# Designing a nanobody against ribosomal protein uS8

The target is bacterial small ribosomal subunit protein uS8: MPMTDPIADLLVRIQSGSHRGFEKIDVPASRMKVGLVRILKAEGFIANYKVMEDARKHPSIRIYLKYAGVRQEVIQGVRRISKPGLRIYRPYGAFSKRGDAGAVTIVSTPKGLLTDRQAFQAKVGGELLCQVW

The starting nanobody, numbered sequentially along its chain rather than by an antibody scheme, is: EVQLVESGGGLVQAGGFLRLSCELRGSTSIFPDDAWFRQAPGKEREFVAGMGDSTLYAEFVKGRFTISRDNAKSTVYLQMSSLKPEDTAIYFCARLDPGYLNVLPEDYDYWGRGTQVTVSS

Predicted starting complex, target first:
């Protein structure tokens, strides 16, 4: 069955796996999910990831979770902002006042999938997909 | 290892045409995205056009350039028309693999050596 919100599902799986102390998790791959996971690695929220095929030859992402120390998950929280039934958009100026104490907002823009800081620098607004801290 | 080899650059008069080619050699990937960037002397490298599931063009392109891909030849093209002197730059192809297409040069994993395009007035 296709899931209703694949981005929300990804975020929940990462958060749950991190909370439970898993070394890694596997999720069904898509270009959007790869883009999100790539940003999470670049921002230091996960250790690594790998795109591969599962046993049934379907694309899969293996995500290696990151911990600050014994039993200390790096990801403190996740939030889905835009939903399929309620899209949330902001202009690039909305990002300039953000106090970014370890939080990252991921934005879908005409210039690609960017963080809030990157969207501000590129002077482009977009749809707020999620936030991770 | 992945190699990107650009060709097709040269000297052309304003209003002219060029077709840049980028041959992508190496391993097959899942969800590759390919893009063209350019860098004029003294300027930062800037996004020109990209191709993944869809296409993305920089605003300055304004319909003058078209990106395309021939998967059988593992080649990405940039068809350039109505060229202007301000289009003078070294043009680089780049691959984001795996990834989601964007305009940020620091996100791209593989780069060609570039091909010079010079547009005379």
């Amino acid at each position: 069955m296709p899931m209703t919100d694949p981005i929300a599902d990804l975020l929940v799986r990462i958060q749950s796996g991190s909370h439970r102390g898993f070394e890694k998790i596997d999720v069904p791959a898509s270009r959007m999910k790869v883009g999100l996971v790539r940003i999470l690695k670049a921002e230091g929220f996960i250790a690594n990831y790998k795109v591969m095929e599962d046993a049934r030859k379907h694309p899969s992402i293996r995500i290696y979770l990151k911990y600050a120390g014994v039993r200390q998950e790096v990801i403190q929280g996740v939030r889905r902002i835009s939903k399929p039934g309620l899209r949330i958009y902001r202009p690039y100026g909305a990002f300039s006042k953000r106090g970014d104490a370890g939080a990252v907002t991921i934005v879908s823009t005409p210039k690609g999938l960017l963080t809030d800081r990157q969207a501000f620098q590129a002077k482009v607004g977009g749809e707020l997909l999620c936030q991770v801290w | 290892e992945v190699q990107l080899v650009e060709s097709g650059g040269g000297l052309v008069q304003a209003g002219g045409f060029l077709r840049l080619s980028c041959e992508l050699r190496g391993s097959t990937s899942i969800f590759p995205d390919d893009a063209w960037f350019r860098q004029a002397p003294g300027k930062e490298r800037e996004f020109v056009a990209g191709m993944g599931d869809s296409t993305l063009y920089a605003e300055f392109v304004k319909g003058r350039f078209t990106i395309s891909r021939d998967n059988a030849k593992s080649t990405v093209y940039l068809q350039m028309s109505s060229l202007k002197p301000e289009d003078t730059a070294i043009y680089f192809c780049a691959r984001l693999d795996p990834g989601y297409l964007n305009v940020l040069p620091e996100d791209y994993d593989y780069w060609g050596r570039g091909t010079q395009v010079t547009v005379s007035s």

All structures and outcomes here come from comparing computer predictions, and none has been measured.

Variant 1 carries D107E in CDR3, where the backbone of D107 hydrogen-bonds to R38 on a target helix. The interaction is predicted to lose strength against the starting design, which remains the current lead. The variant has no reliable pose, so its contacts cannot be read. Glutamate keeps the charge but adds a methylene group, and the extra length may fit poorly here.

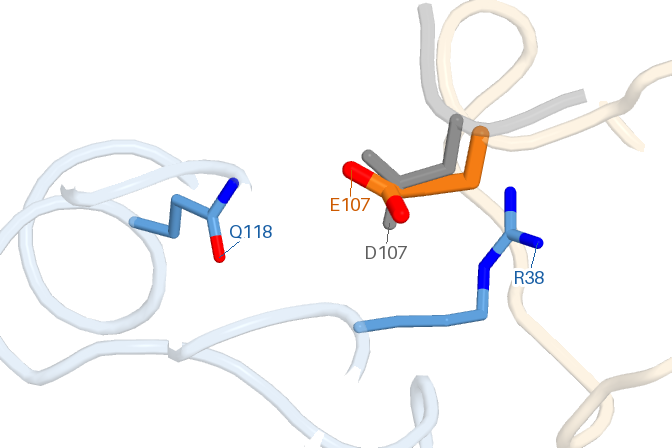
D107E beside target R38 and Q118, with the old side chain in gray, the new one in orange and target residues in blue. Only one of the repeated predictions is pictured each time, with dashes for its possible hydrogen bonds; the text counts only contacts that most of the models share.

Variant 2 combines D97E and Y100F in CDR3. D97 only grazes target R38, while Y100 rests against target R31, M32 and L113. The change seems to hurt predicted binding, and no dependable pose emerges. One substitution lengthens an acid and the other removes a hydroxyl group, but their effects cannot be separated.

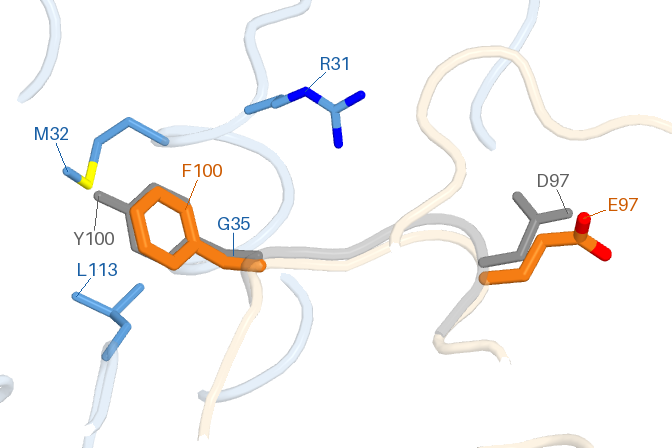
Y100F and D97E, with target R31, M32, G35 and L113.

Variant 3 pairs Y100N with N102S. Y100 covers target R31, M32 and L113, and N102 lies against target G112. Following these substitutions, the target is expected to be bound far worse than by the current lead. The placement of the nanobody becomes uncertain. A small, polar asparagine is plausibly a poor cover for methionine and leucine, although N102S could also contribute.

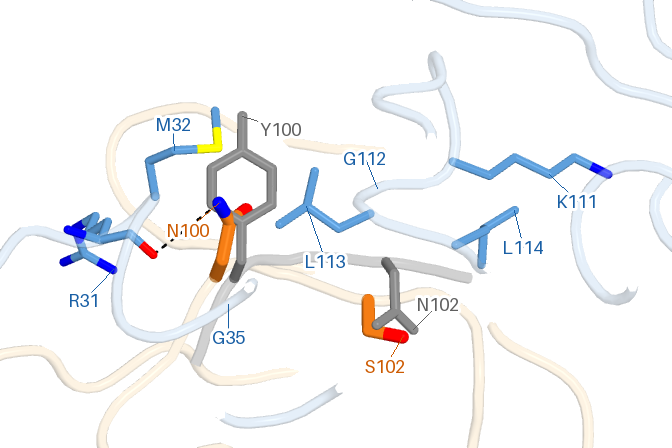
Y100N and N102S, with target R31, M32, G35 and K111 to L114.

Variant 4 introduces P32L in CDR1 and G52E in CDR2. The backbone of binder P32 hydrogen-bonds to target R31, which G52 scarcely reaches. Predicted binding is worse than that of the current lead, and the complex cannot be modelled with confidence. Proline restrains a backbone and glycine fits where space is short, so either replacement might disturb the loops around this arginine.

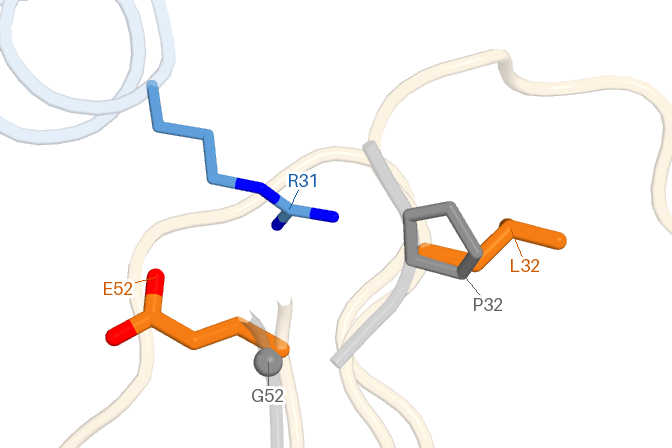
G52E and P32L, with target R31.

Variant 5 makes two CDR3 substitutions, L96I and L104M. L96 has only marginal contact with target R38, and L104 sits against target L114 and Q118. Once both are introduced, the nanobody becomes a tighter binder in the prediction, and this variant is the new lead. I96 now packs against R38, while M104 keeps the old contacts and extends to target Q121. Binder N102 also gains target L114, and D107 gains a hydrogen bond to Q118. Isoleucine's branching and methionine's flexible reach may each improve the fit, but neither can be credited alone.

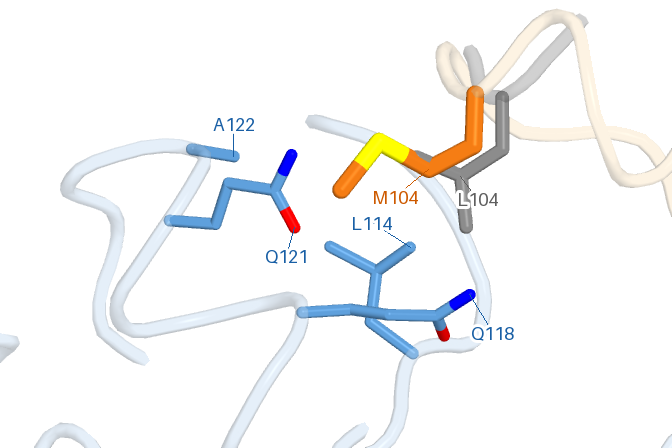
L104M, with target L114, Q118, Q121 and A122.

Variant 6 combines I96L with Y100F. I96 leans on target R38, and Y100 on target R31, M32 and L113. The pair makes computed binding weaker, so it is dropped. F100 keeps all three of the tyrosine's partners, whereas L96 nearly loses R38 and binder M104 loses target Q121. The contacts suggest that isoleucine suits position 96 better, though a cost from the missing hydroxyl is not excluded.

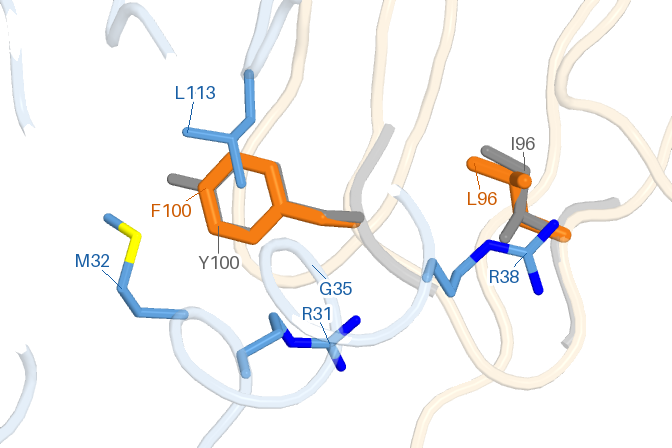
Y100F and I96L, with target R31, M32, G35, R38 and L113.

Variant 7 carries L56I in CDR2, where L56 touches K111 in a target loop. The modelled interaction gains strength over the current lead, and I56 is carried forward. Isoleucine still contacts K111, and a new hydrogen bond joins the backbones of binder L101 and target L113. Moving the side-chain branch may let CDR3 settle closer to the target, so the benefit could be indirect.

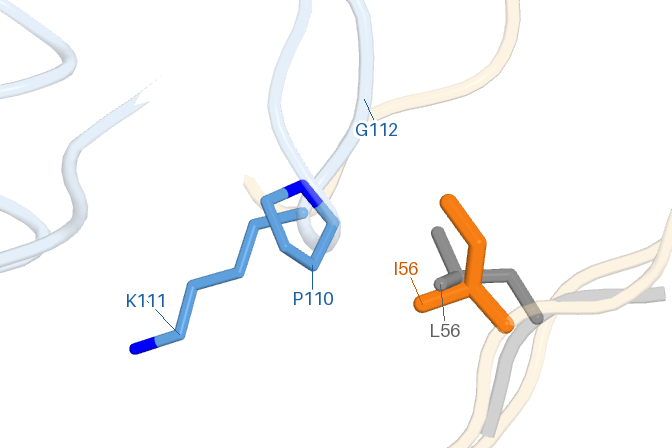
L56I, with target P110, K111 and G112.

Variant 8 joins D33V in CDR1 with Y100M. D33 forms a salt bridge with target R31, and Y100 lies over target R31, M32 and L113. The change seems to help predicted binding, and this variant becomes the current lead. V33 hardly touches R31, but the backbones of binder F31 and G99 now hydrogen-bond to that arginine. M100 keeps the tyrosine's partners and adds target G35. Meanwhile, binder F31 leaves target V51 and P59, and P98 loses its backbone hydrogen bond to target R38. The new arrangement around R31 may outweigh the lost salt bridge, but this variant alone cannot show which substitution matters.

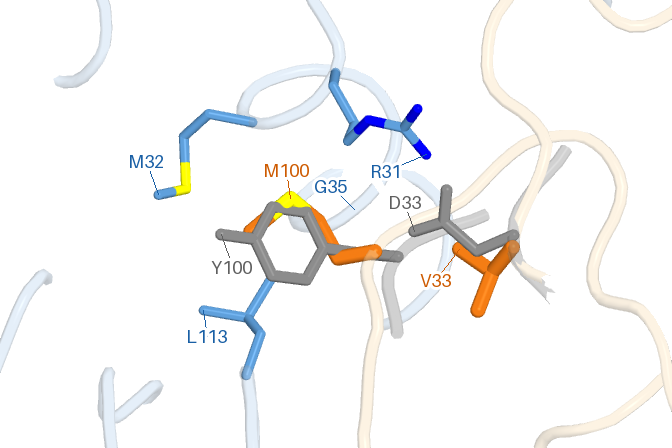
Y100M and D33V, with target R31, M32, G35 and L113.

Variant 9 combines P32L and G99R. Binder P32 and G99 both hydrogen-bond to target R31 through their backbones. Following these substitutions, the target is predicted to be bound far worse than by the current lead. No trustworthy pose is obtained. G99R puts a bulky positive side chain near a target arginine, inviting crowding and repulsion. However, P32L has now appeared in two weaker predictions and may share the blame.

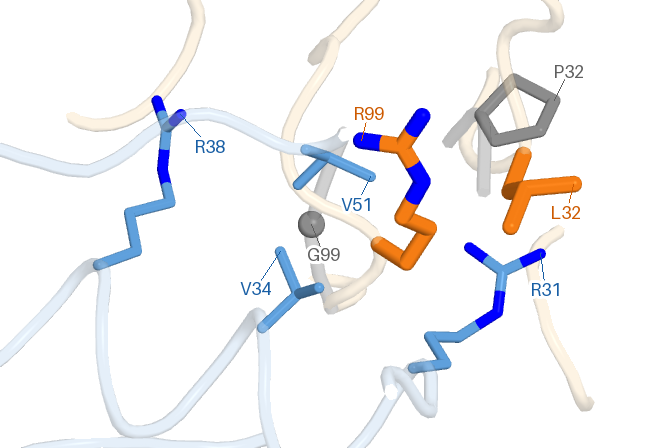
G99R and P32L overlaid on the earlier design's pose, with target R31, V34, R38 and V51.

Variant 10 carries V103Q in CDR3. V103 packs against target K111, and their backbones share a hydrogen bond. Computed binding after V103Q is worse than that of the current lead. Q103 preserves both contacts, and P98 regains its bond to target R38. Yet binder I56 loses K111, N102 loses target L114, and the backbone bond from L101 to target L113 disappears. Compact valine probably holds its neighbours in place better than a longer, polar glutamine.

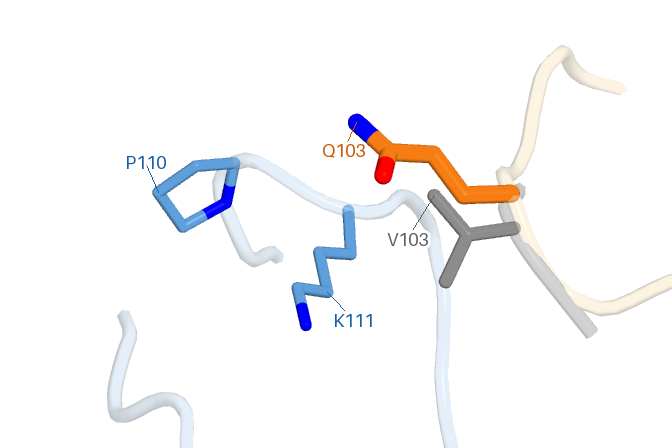
V103Q, with target P110 and K111.

Variant 11 carries F31I in CDR1. Binder F31 spreads over target A29, S30, R31 and V34, and its backbone hydrogen-bonds to R31. Once F31I is introduced, the nanobody is modelled as a much weaker binder. Of those contacts, isoleucine retains only the packing against R31. The backbone bond between binder L101 and target L113 also goes, although P98 again bonds to target R38. The broad aromatic ring apparently spans a surface that a smaller, branched side chain cannot.

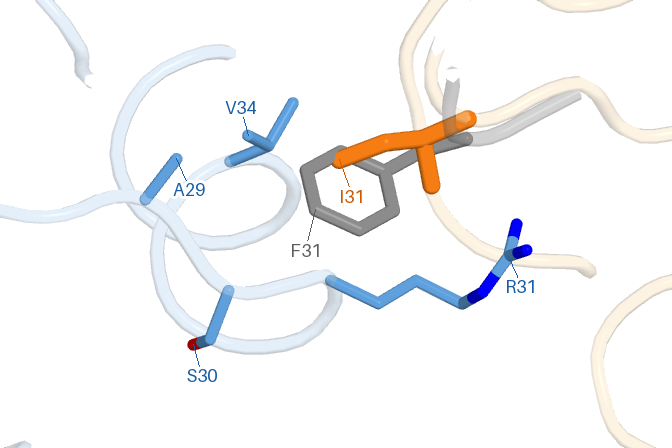
F31I, with target A29, S30, R31 and V34.

Variant 12 tests N102S alone, at a residue that rests on target G112 and L114. The substitution makes predicted binding essentially no different, and the lead keeps N102. Serine only brushes target K111 to L114, while binder E106 gains a hydrogen bond to target Q118. That bond may offset the lighter packing, or the packing may matter little. This tolerance points to Y100N as the likelier problem in variant 3, although the surrounding sequence has since changed.

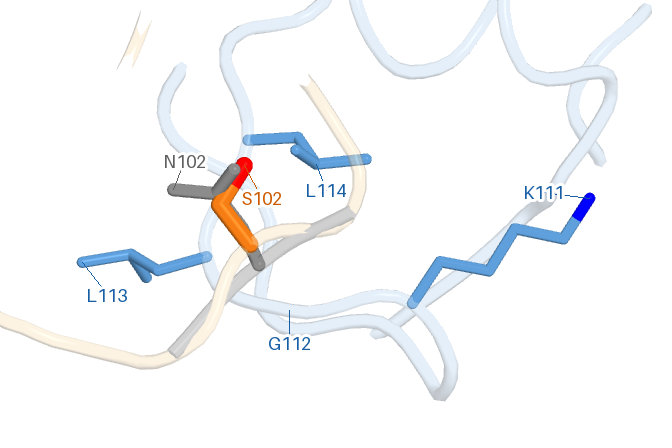
N102S, with target K111, G112, L113 and L114.

Variant 13 pairs M100F with D107S. M100 contacts target R31, M32, G35 and L113, while D107 hydrogen-bonds to target Q118 and, through its backbone, to target R38. The modelled interaction roughly keeps the strength of the current lead, which stays in place. F100 gives up G35, S107 keeps only the backbone bond, and binder M104 loses target L114. These contacts do not explain why the losses cost so little. Position 107 seems able to manage without a charge, consistent with length being the difficulty in variant 1.

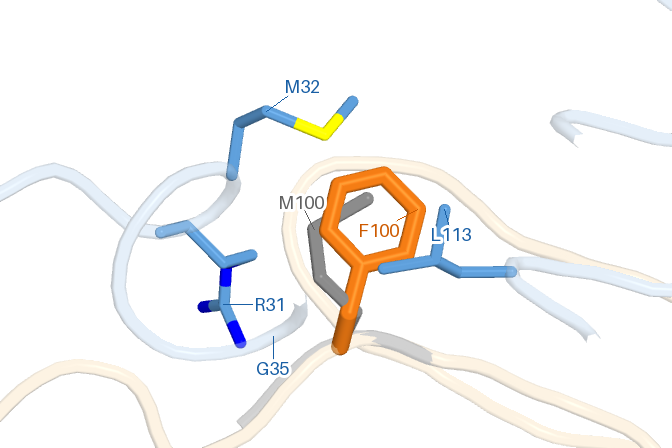
M100F, with target R31, M32, G35 and L113.

Variant 14 restores tyrosine with M100Y, replacing the methionine that lies on target R31, M32, G35 and L113. The change seems to do nothing appreciable to predicted binding, and M100 is retained. Y100 covers the same residues except G35, so that contact appears dispensable. Because this variant still has V33, it also suggests that D33V supplied most of the gain in variant 8.

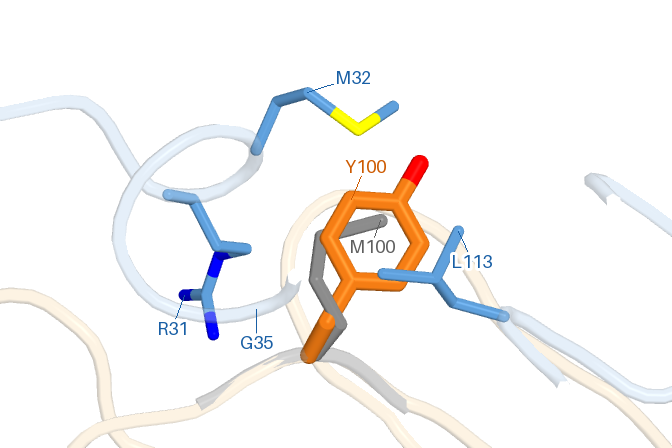
M100Y, with target R31, M32, G35 and L113.

Variant 15 combines G52K and M100W. G52 makes only faint contact with target R31, and M100 sits on target R31, M32, G35 and L113. Following these substitutions, the target is expected to be bound far worse than by the current lead. The pose is too uncertain to interpret. Tryptophan may exceed the space that holds methionine, phenylalanine or tyrosine. Lysine, like the glutamate in variant 4, may also crowd position 52, and neither cause is isolated.

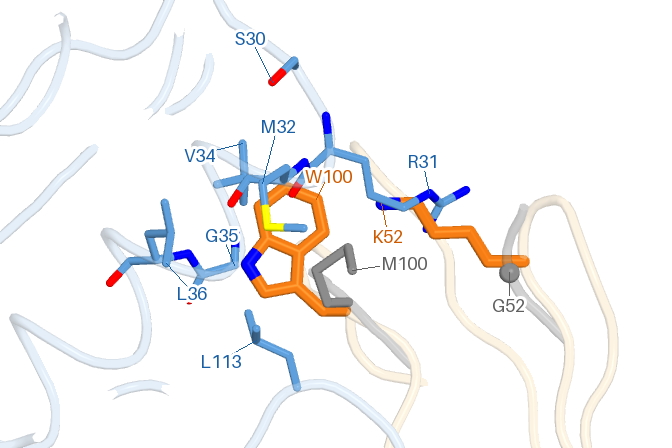
M100W and G52K overlaid on the earlier design's pose, with target S30, R31, M32, V34, G35, L36 and L113.

Variant 16 carries L101D in CDR3, where the backbone of L101 hydrogen-bonds to that of target L113. Predicted binding is on par with that of the current lead, so the substitution is not adopted. The backbone bond survives, and binder N102 adds another hydrogen bond to the L113 backbone but leaves target G112. Binder D53 loses its salt bridge with target R31, and M100 loses target G35. Position 101 probably tolerates such different chemistry because its contact uses main-chain atoms.

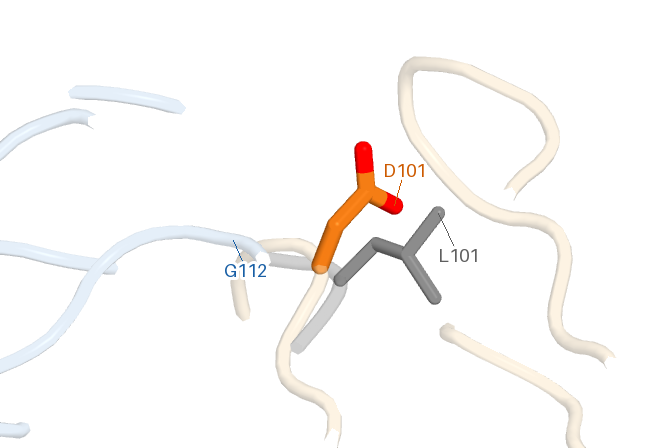
L101D, with target G112.

The best design overall is variant 8, which carries D33V, L56I, L96I, Y100M and L104M. It has a confidently modelled interface and is predicted to bind far better than the starting nanobody.

Its sequence is: EVQLVESGGGLVQAGGFLRLSCELRGSTSIFPVDAWFRQAPGKEREFVAGMGDSTIYAEFVKGRFTISRDNAKSTVYLQMSSLKPEDTAIYFCARIDPGMLNVMPEDYDYWGRGTQVTVSS

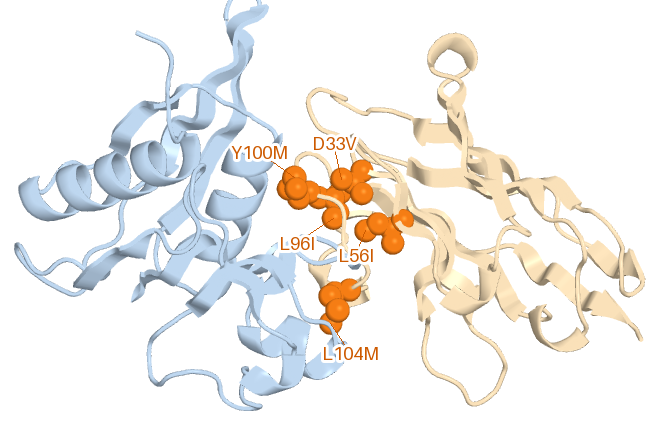
The final complex, with the target in pale blue, the binder in pale orange and side chains that differ from the start as orange spheres.

The predictions favor a binder that surrounds target R31, with backbone hydrogen bonds from binder F31, P32 and G99 and a salt bridge from D53. Valine appears preferable to a second acid at binder position 33. Binder position 31 wants a broad ring across target A29 to V34, while binder I30 and P98 supply nonpolar cover for target V51. Position 100 accepts methionine, tyrosine and apparently phenylalanine over target M32 and L113.

Along target K111 to L114, the models favor backbone pairing through binder positions 101 and 103, supported by the branched, nonpolar I56 and V103. The side chains at 101 and 102 are more forgiving. Binder I96 and D109 meet target R38 with packing and charge, and M104 lies against target L114 and Q118.

The predictions argue against F31I, V103Q and D107E, each tested alone. Less certainly, because they were tested only in pairs, they discourage D97E, replacing binder P32, placing long charged side chains at G52 or G99, and using asparagine or tryptophan at position 100.